# An antibody Fv on the surface of a helix-turn-helix protein

The surface covered by this antibody Fv spans short helices and their connecting loops on a DNA-binding helix-turn-helix protein from Coriobacteriaceae. It is largely polar, with charged side chains and hydrogen-bonding groups set among a few aromatic rings.

Target sequence: MEKKERRLRLGRNIKARRIEAGHSMRQFAAMVGTSHNYLWEIETGRVSVGFDILCVIADSLGVRVRDLVDF

Starting heavy and light variable domains: VH: QVQLVQSGAEVRKPGASVTVSCKTSGYIFTIYQIVWVRQAPGQGLEWMGVIFLLRPFTYFAQKFKGRVTLTRDTSTSTVFMELSSLRSDDTAIYYCARLRVFYYGGDVVYTIDFWGQGTLVTVSS VL: DIVMTQSPLSLPVTPGEAASISCRSSQSVLDDDGLNFLDWYLQKPGQSPQLLIYLASKRDTGVPHRFSGSGSGTEFTLKISRVEAEDVGVYYCMQDQYTTTFGQGTKVEIK

The two are predicted to dock like this:
């Protein structure tokens, strides 16, 4: 799996869980303590997400990191 | 009374670095984010980046990634902007500004409500 | 990055007349909840910018009612119903749906 495809799959998993939880991008970014700009880049696969932020994302969604990184 | 007071004008040569400080008062420092915006002579406003102050986090416009660093000192309620590898086109007035946060329609909205006085940085040989 | 394009870039006005400034974004600044993350700032001569309008149409506290904003998606307008001498300066639109960007500015002057 190419690095671009991995980032996009992770981003889609995060977005799906965020929407399922009923959070807007701005609300969720505030919960995580990041900017909505960075969250948008994560969800669209435009960046390599930082590990610490990824852990906070998983915690905020009530899931494990491996539930988001399902590959 | 909310105030953002910036350090004084700086002159630097190309290749150097500069640090501009932004001391805040009149509110609880960590509640609000601080953005940095610059304005080259005779030109418009250019957004540079933001710092979240409680659990620190920074985000920058692509143009400035790798050259700008934002830090804070909570004991003095001060934010610092360092711009490295200066070029002549970095000559500008640099502003710090506070992001007001509130809810509208159940969503989070940010607006820039208080600005520092600006700091002129001149880059010349 | 989202490009914000203002028109006109220079706007000489007669006091008491209306003025209109347009702002176009290269992508929609409308979010999923129907909010337009588009703000208007005024920078008076020798001053730092000040917020006029947020969410395309909401006046900030203390902003005179002669200022109004409208538009959605990619096309926005700031109107000044009766221009006063204190309204001179450079007007900027700004989007915050994506990484924040400003328009190039519209200089309003009394002719």
């Amino acid at each position: 799996m190419e690095k671009k495809e991995r980032r996009l799959r992770l981003g889609r998993n995060i977005k799906a869980r965020r929407i399922e939880a009923g959070h807007s991008m701005r609300q969720f970014a505030a919960m995580v303590g990041t900017s909505h700009n960075y969250l948008w880049e994560i969800e669209t696969g435009r960046v390599s997400v930082g590990f610490d932020i990824l852990c906070v994302i998983a915690d905020s969604l009530g899931v494990r990191v491996r539930d988001l990184v399902d590959f | 009374q909310v105030q953002l007071v910036q350090s004084g004008a700086e002159v630097r040569k190309p290749g150097a670095s500069v640090t501009v400080s932004c001391k805040t008062s009149g509110y609880i420092f960590t509640i609000y984010q601080i953005v940095w915006v610059r304005q080259a002579p005779g030109q418009g406003l250019e957004w540079m980046g933001v710092i979240f102050l409680l659990r620190p986090f920074t985000y920058f416009a692509q143009k400035f990634k790798g050259r700008v660093t934002l830090t804070r000192d909570t004991s003095t309620s001060t934010v610092f902007m360092e711009l490295s590898s200066l070029r002549s086109d970095d000559t500008a007035i640099y502003y710090c500004a506070r992001l007001r946060v509130f809810y509208y329609g159940g969503d989070v909205v940010y607006t820039i409500d208080f600005w520092g006085q600006g700091t002129l940085v001149t880059v010349s040989s | 990055d989202i490009v914000m394009t203002q028109s006109p870039l220079s706007l000489p006005v007669t006091p008491g007349e209306a003025a209109s400034i347009s702002c176009r974004s290269s992508q929609s600044v409308l979010d999923d909840d129907g909010l337009n993350f588009l703000d208007w700032y005024l920078q008076k001569p020798g001053q730092s910018p000040q917020l006029l309008i947020y969410l395309a149409s909401k006046r900030d506290t203390g902003v005179p009612h002669r200022f109004s904003g409208s538009g959605s998606g990619t096309e926005f307008t700031l109107k000044i119903s009766r221009v006063e001498a204190e309204d001179v300066g450079v007007y900027y639109c700004m989007q915050d749906q994506y990484t924040t960007t400003f328009g190039q500015g519209t200089k309003v002057e009394i002719k």

Every structure and effect described here is a prediction, and none comes from a binding measurement. Residues are numbered sequentially along each chain, not by an antibody scheme. Binder residues are marked heavy or light, and unmarked residues belong to the target. Each design is made from, and compared with, the best one so far, called the reference.

## Heavy-chain loops across the target helices

The first design combines heavy F57I + Y59F + D107Y + Y110K. At the start, heavy Phe57 rests against Thr34, Ser35, Tyr38 and Ile53, while heavy Tyr59 lies along Asn37, Tyr38 and Glu41, hydrogen bonding to the last. Heavy Asp107 hydrogen bonds to Ser24 and contacts Arg26, and heavy Tyr110 only grazes Ala30.

The design scores below the reference and is dropped. It cannot be placed reliably on the target, so there are no new contacts to read. Losing a ring and two side-chain hydrogen bonds could matter, but no single substitution can be blamed.

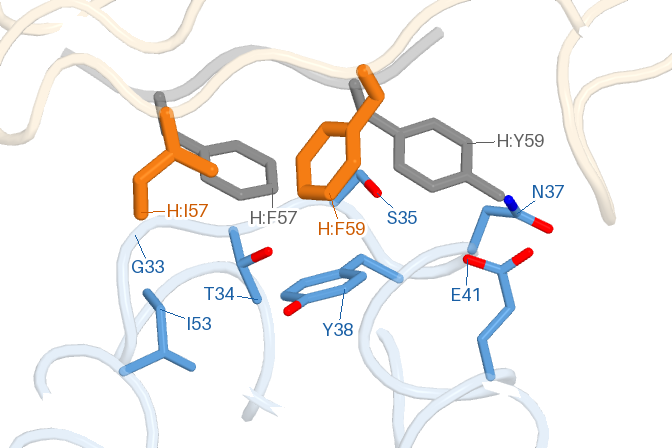
Heavy F57I + Y59F near target Thr34, Tyr38, Glu41 and Ile53, with old side chains gray, new ones orange and target residues blue. These views use one predicted model apiece and draw its polar contacts as dashes; the description keeps to bonds found in a majority of the models.

Heavy F52N replaces a CDR-H2 ring that leans on Thr34 and Ser35. The substitution is predicted to destabilize the complex, and the reference stays. Again no dependable binding geometry emerges. Asparagine is small and polar, so a reasonable inference is that this position needs nonpolar surface to set against Thr34.

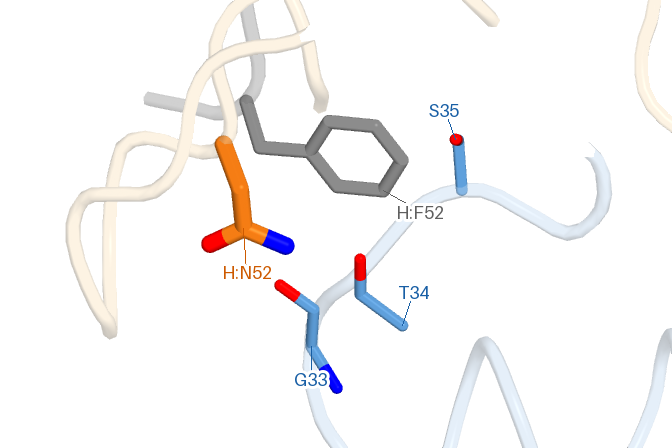
Heavy F52N beside target Gly33, Thr34 and Ser35.

## CDR-L3 and CDR-H3 around Arg26 and Asn37

Light D96F + T99V alters two CDR-L3 residues. Light Asp96 forms a salt bridge with Arg26, and its backbone hydrogen bonds to Arg26 and His36. The backbone of light Thr99 bonds to Asn37.

This pair scores below the reference and is discarded. Its position on the target is uncertain. Phenylalanine cannot balance the charge of Arg26, which is a plausible cause, although the valine may contribute too.

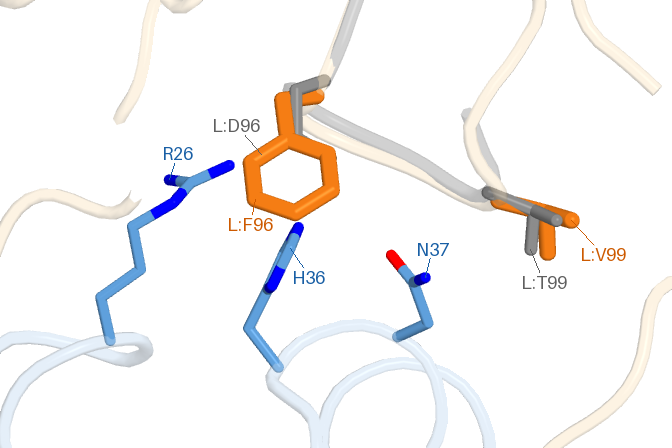
Light D96F + T99V with target Arg26, His36 and Asn37.

In heavy D107E + light Y98P, the outgoing aspartate contacts Ser24 and Arg26, and the outgoing tyrosine sits against Trp40. The design scores above the reference and takes its place.

Heavy Glu107 keeps both contacts of the shorter acid. Light Pro98 still meets Trp40 and makes a backbone hydrogen bond to Asn37, while light Asp96 settles against His36. Proline restricts the backbone and may hold CDR-L3 in a suitable shape, but its effect cannot be separated from that of the glutamate.

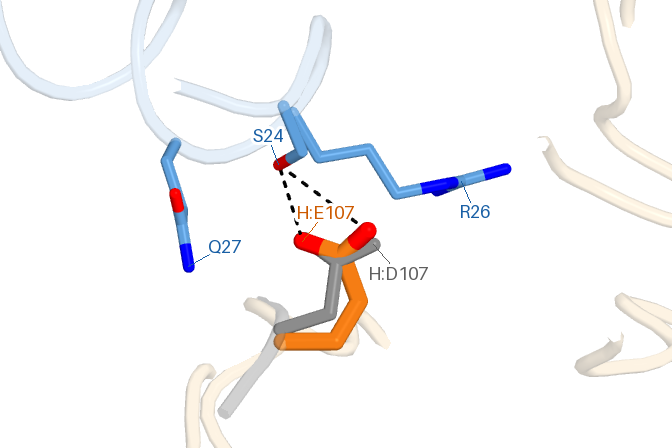
Heavy D107E with target Ser24, Arg26 and Gln27.

Heavy Y110N shrinks a CDR-H3 residue that merely brushes Ala30. It scores about level with the reference and is not adopted. The asparagine makes only glancing contact with Arg26 and His36, which suggests that neither side chain contributes much.

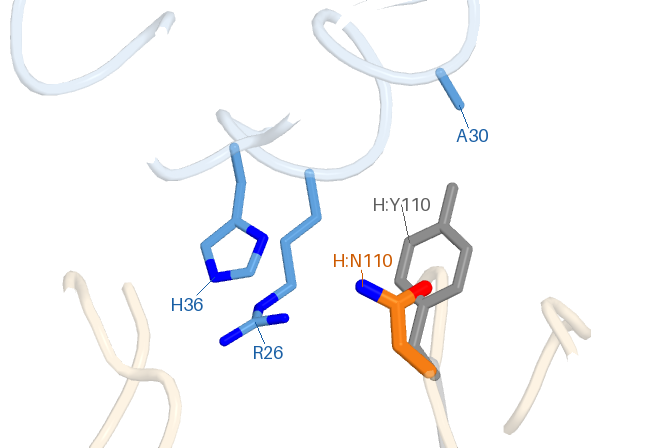
Heavy Y110N near target Arg26, Ala30 and His36.

Light T100R puts a long, positive side chain in CDR-L3, where threonine just reaches Asn37. The predicted stability of the complex is essentially unchanged, so threonine stays. The arginine skims His36 and Asn37. Heavy Tyr110 gains contact with His36, while light Asp96 loses its packing there and heavy Phe57 leaves Ile53. These shifts may simply offset each other.

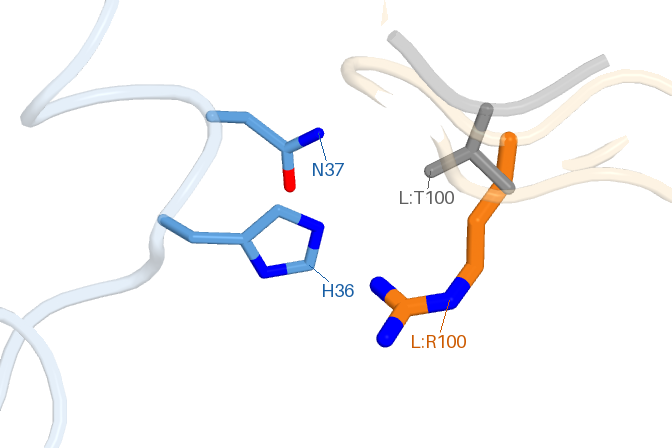
Light T100R beside target His36 and Asn37.

## CDR-L1 and CDR-H2 on the flanks

Light D33L exchanges an acid for a hydrophobic residue in CDR-L1, where the aspartate has only faint contact with Ser24. The substitution is predicted to stabilize the complex and is carried forward.

The leucine itself hardly reaches Ser24 and Gln27. Its neighbor, light Asp32, however, gains a salt bridge with Arg18, contact with Ser24 and a hydrogen bond to the Met25 backbone, while light Asp96 loses its packing against His36. Removing one of two adjacent acids may let the loop present the other to Arg18. A substitution can thus act through the residue next to it.

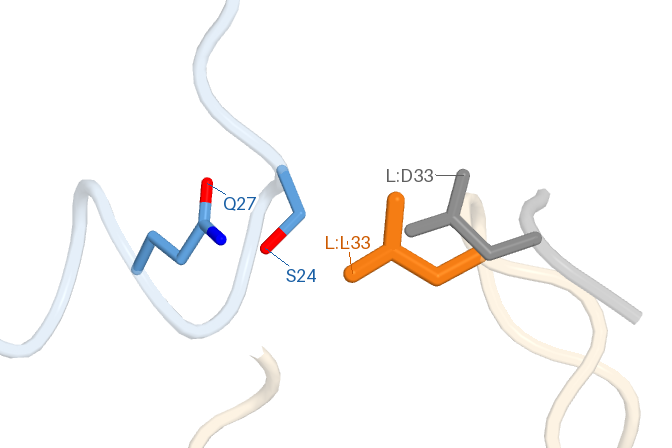
Light D33L near target Ser24 and Gln27.

Heavy F52I + R55N returns to CDR-H2. Heavy Phe52 covers Thr34 and Ser35. Heavy Arg55, which bonds to the Val32 backbone in the starting design, has no persistent partner in the current reference. The pair scores above the reference, and both substitutions are kept.

Heavy Ile52 touches Thr34 alone, and heavy Asn55 finds no lasting contact. Heavy Phe57 loses Ser35, and light Asp32 loses Ser24 and Met25, so the contacts do not explain the gain. Set beside heavy F52N, the result suggests that this position can do without a ring if it stays hydrophobic, though the credit cannot be assigned to either substitution.

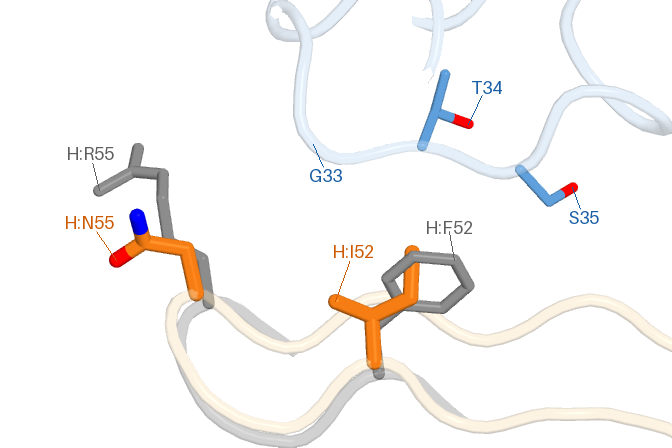
Heavy F52I + R55N by target Gly33, Thr34 and Ser35.

Light D32E lengthens the acid that pairs with Arg18 by one methylene group. This design scores above the reference and replaces it. Light Glu32 holds the salt bridge and recovers the hydrogen bond to the Met25 backbone, and light Leu33 now rests on Ser24. The extra reach probably lets one side chain serve both partners.

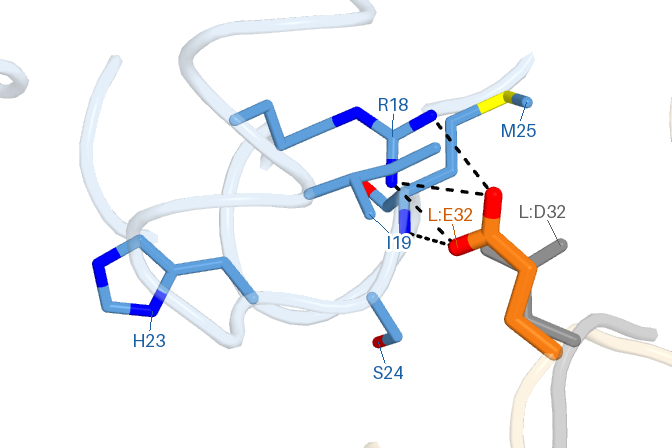
Light D32E with target Arg18, Ser24 and Met25.

## The central patch from Arg26 to Glu41

Heavy V101E + light Q97S changes a CDR-H3 valine with no regular target contact and a CDR-L3 glutamine that hydrogen bonds to Arg26. The design scores about the same as the reference, which is retained. Neither new residue engages the target. The glutamine's bond appears dispensable, unless the added acid compensates for its loss.

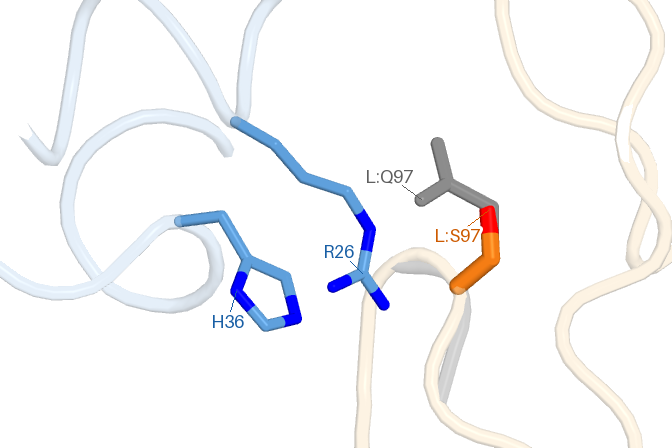
Light Q97S near target Arg26 and His36.

Light D96E + P98Y lengthens another acid and restores the starting tyrosine. In the reference, light Asp96 uses its side chain for a salt bridge with Arg26 and a hydrogen bond to His36, and its backbone bonds to both. Light Pro98 contacts Trp40 and bonds through its backbone to Asn37.

The pair is predicted to destabilize the complex greatly and is rejected. Light Glu96 keeps the backbone bonds but loses both side-chain interactions. Light Tyr98 makes the same contacts as proline, light Thr99 loses its contact with Trp40, and heavy Phe57 regains Ser35. The likeliest reading is that glutamate is too long for this spot, though the loss of proline may share the blame. Keeping a charge does not guarantee keeping its salt bridge.

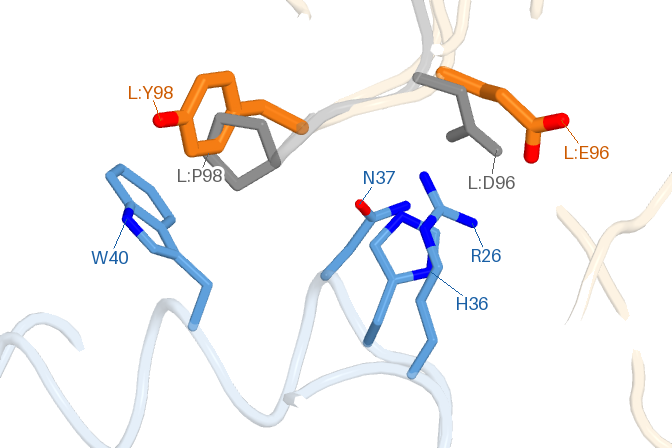
Light D96E + P98Y with target Arg26, His36, Asn37 and Trp40.

Heavy Y59R places a positive charge where tyrosine lies across Asn37, Tyr38 and Glu41 and hydrogen bonds to Glu41. It scores far below the reference, so tyrosine remains.

The arginine touches Tyr38 and forms a salt bridge with Glu41, but the framework residue heavy Lys65 loses its own bridge to that acid. Asn37 loses contact with this position and its bond to light Pro98, and light Leu33 slips off Ser24. Arginine seems to displace an existing charge partner while leaving Asn37 uncovered.

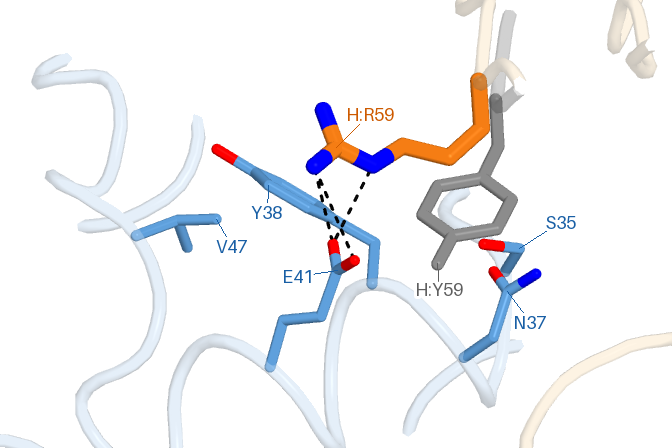
Heavy Y59R among target Asn37, Tyr38 and Glu41.

## Loop positions at the rim

Heavy T111I changes a CDR-H3 residue that has no sustained contact with the target. It is predicted neither to stabilize nor to destabilize the complex appreciably and is left out. Isoleucine also stays clear of the target, which probably accounts for the result.

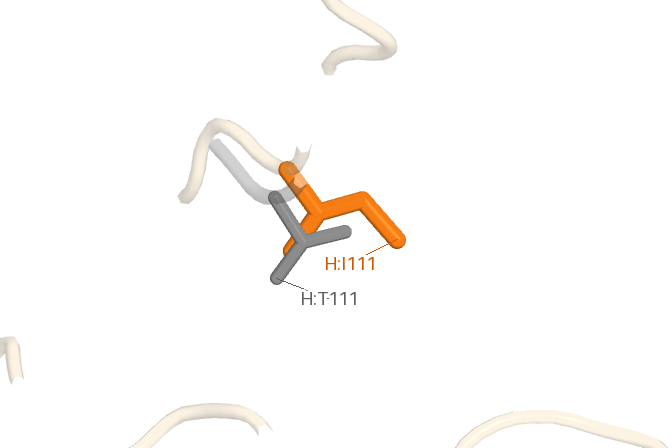
Heavy T111I, with no target residue near enough to be drawn.

The next design joins heavy I31D + heavy Y104E + heavy Y110N + light L35F. Heavy Tyr110 now grazes Arg26, and the other residues, in CDR-H1, CDR-H3 and CDR-L1, make no consistent contact. The combination scores above the reference, and all four substitutions are carried forward.

Heavy Asn110 lightly brushes Arg26 and His36, and the others still lack partners, so direct contacts offer no explanation. Added negative charge might favor a site bearing Arg18 and Arg26, but that is conjecture. Heavy Y110N is neutral alone in an earlier reference, which hints that the gain involves the other changes.

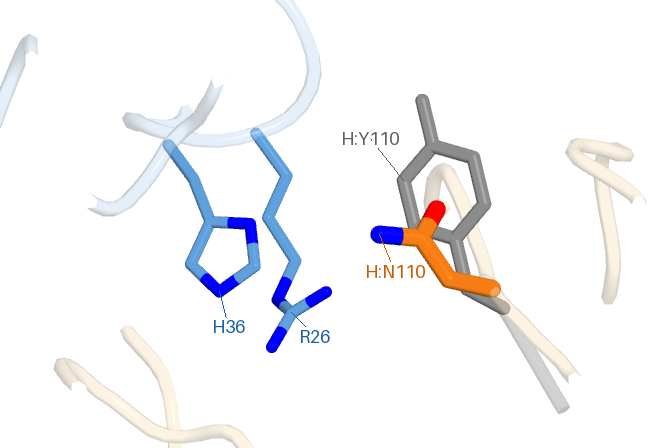
Heavy Y110N near target Arg26 and His36.

## CDR-H2 facing Asn37 and Glu41

Heavy Y59E puts an acid in place of the tyrosine that covers Asn37 and Tyr38 and bonds to Glu41. The design scores roughly even with the reference, which stands.

The glutamate contacts Asn37 and hydrogen bonds to Ser35, Asn37 and the Tyr38 backbone, but sits close to the like charge of Glu41. Heavy Val108 gains Ala30, and the light Pro98 backbone bond moves from Asn37 to His36. Light Asp96 loses its side-chain bond to His36, and light Thr99 leaves Trp40. Gains and costs plausibly cancel. Unlike arginine, glutamate stays on Asn37 and leaves the heavy Lys65 bridge intact, which may be why it is tolerated.

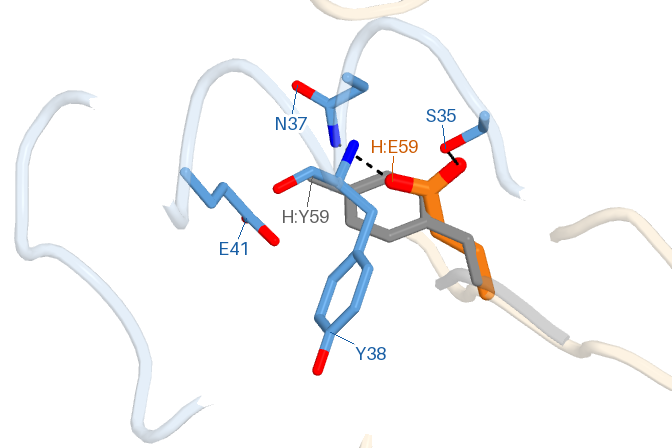
Heavy Y59E with target Ser35, Asn37, Tyr38 and Glu41.

## The whole interface

The best design overall carries heavy I31D + F52I + R55N + Y104E + D107E + Y110N and light D32E + D33L + L35F + Y98P. It scores far above the starting design, and its interface is modelled with confidence.

Its sequences: VH: QVQLVQSGAEVRKPGASVTVSCKTSGYIFTDYQIVWVRQAPGQGLEWMGVIILLNPFTYFAQKFKGRVTLTRDTSTSTVFMELSSLRSDDTAIYYCARLRVFYEGGEVVNTIDFWGQGTLVTVSS VL: DIVMTQSPLSLPVTPGEAASISCRSSQSVLDELGFNFLDWYLQKPGQSPQLLIYLASKRDTGVPHRFSGSGSGTEFTLKISRVEAEDVGVYYCMQDQPTTTFGQGTKVEIK

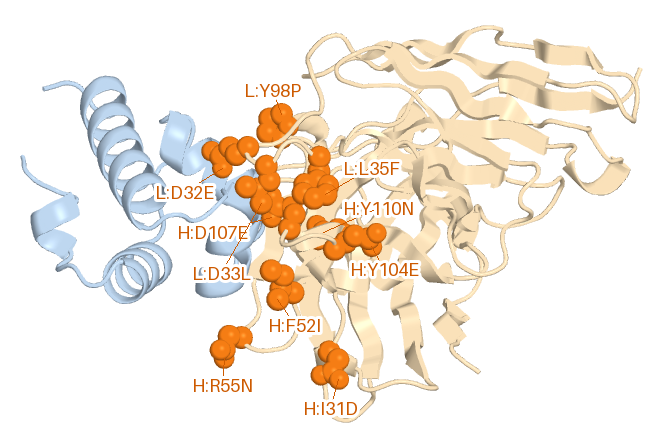
The final complex, with the target pale blue, the binder pale orange and side chains that differ from the start as orange spheres.

The predictions favor acids of matched length opposite the target's arginines: aspartate at light 96 for Arg26 and His36, and glutamate at light 32 for Arg18 and the Met25 backbone, with leucine beside it at light 33. Light Phe37, heavy Val108 and heavy Glu107 enclose Arg26, with that glutamate bonding to Ser24 and the heavy Gly106 backbone to Gln27.

Across the rest of the site, they favor hydrophobic side chains at heavy 52 and 57, which together cover Thr34, Tyr38 and Ile53, and designs with light Pro98 against Trp40. Heavy 59 does best with a residue that engages Asn37, as tyrosine and glutamate do, and leaves Glu41 paired with heavy Lys65.

The predictions argue against arginine at heavy 59 and asparagine at heavy 52. On the less direct evidence of combined substitutions, they also discourage replacing light Asp96 or stripping several heavy-chain contacts at once.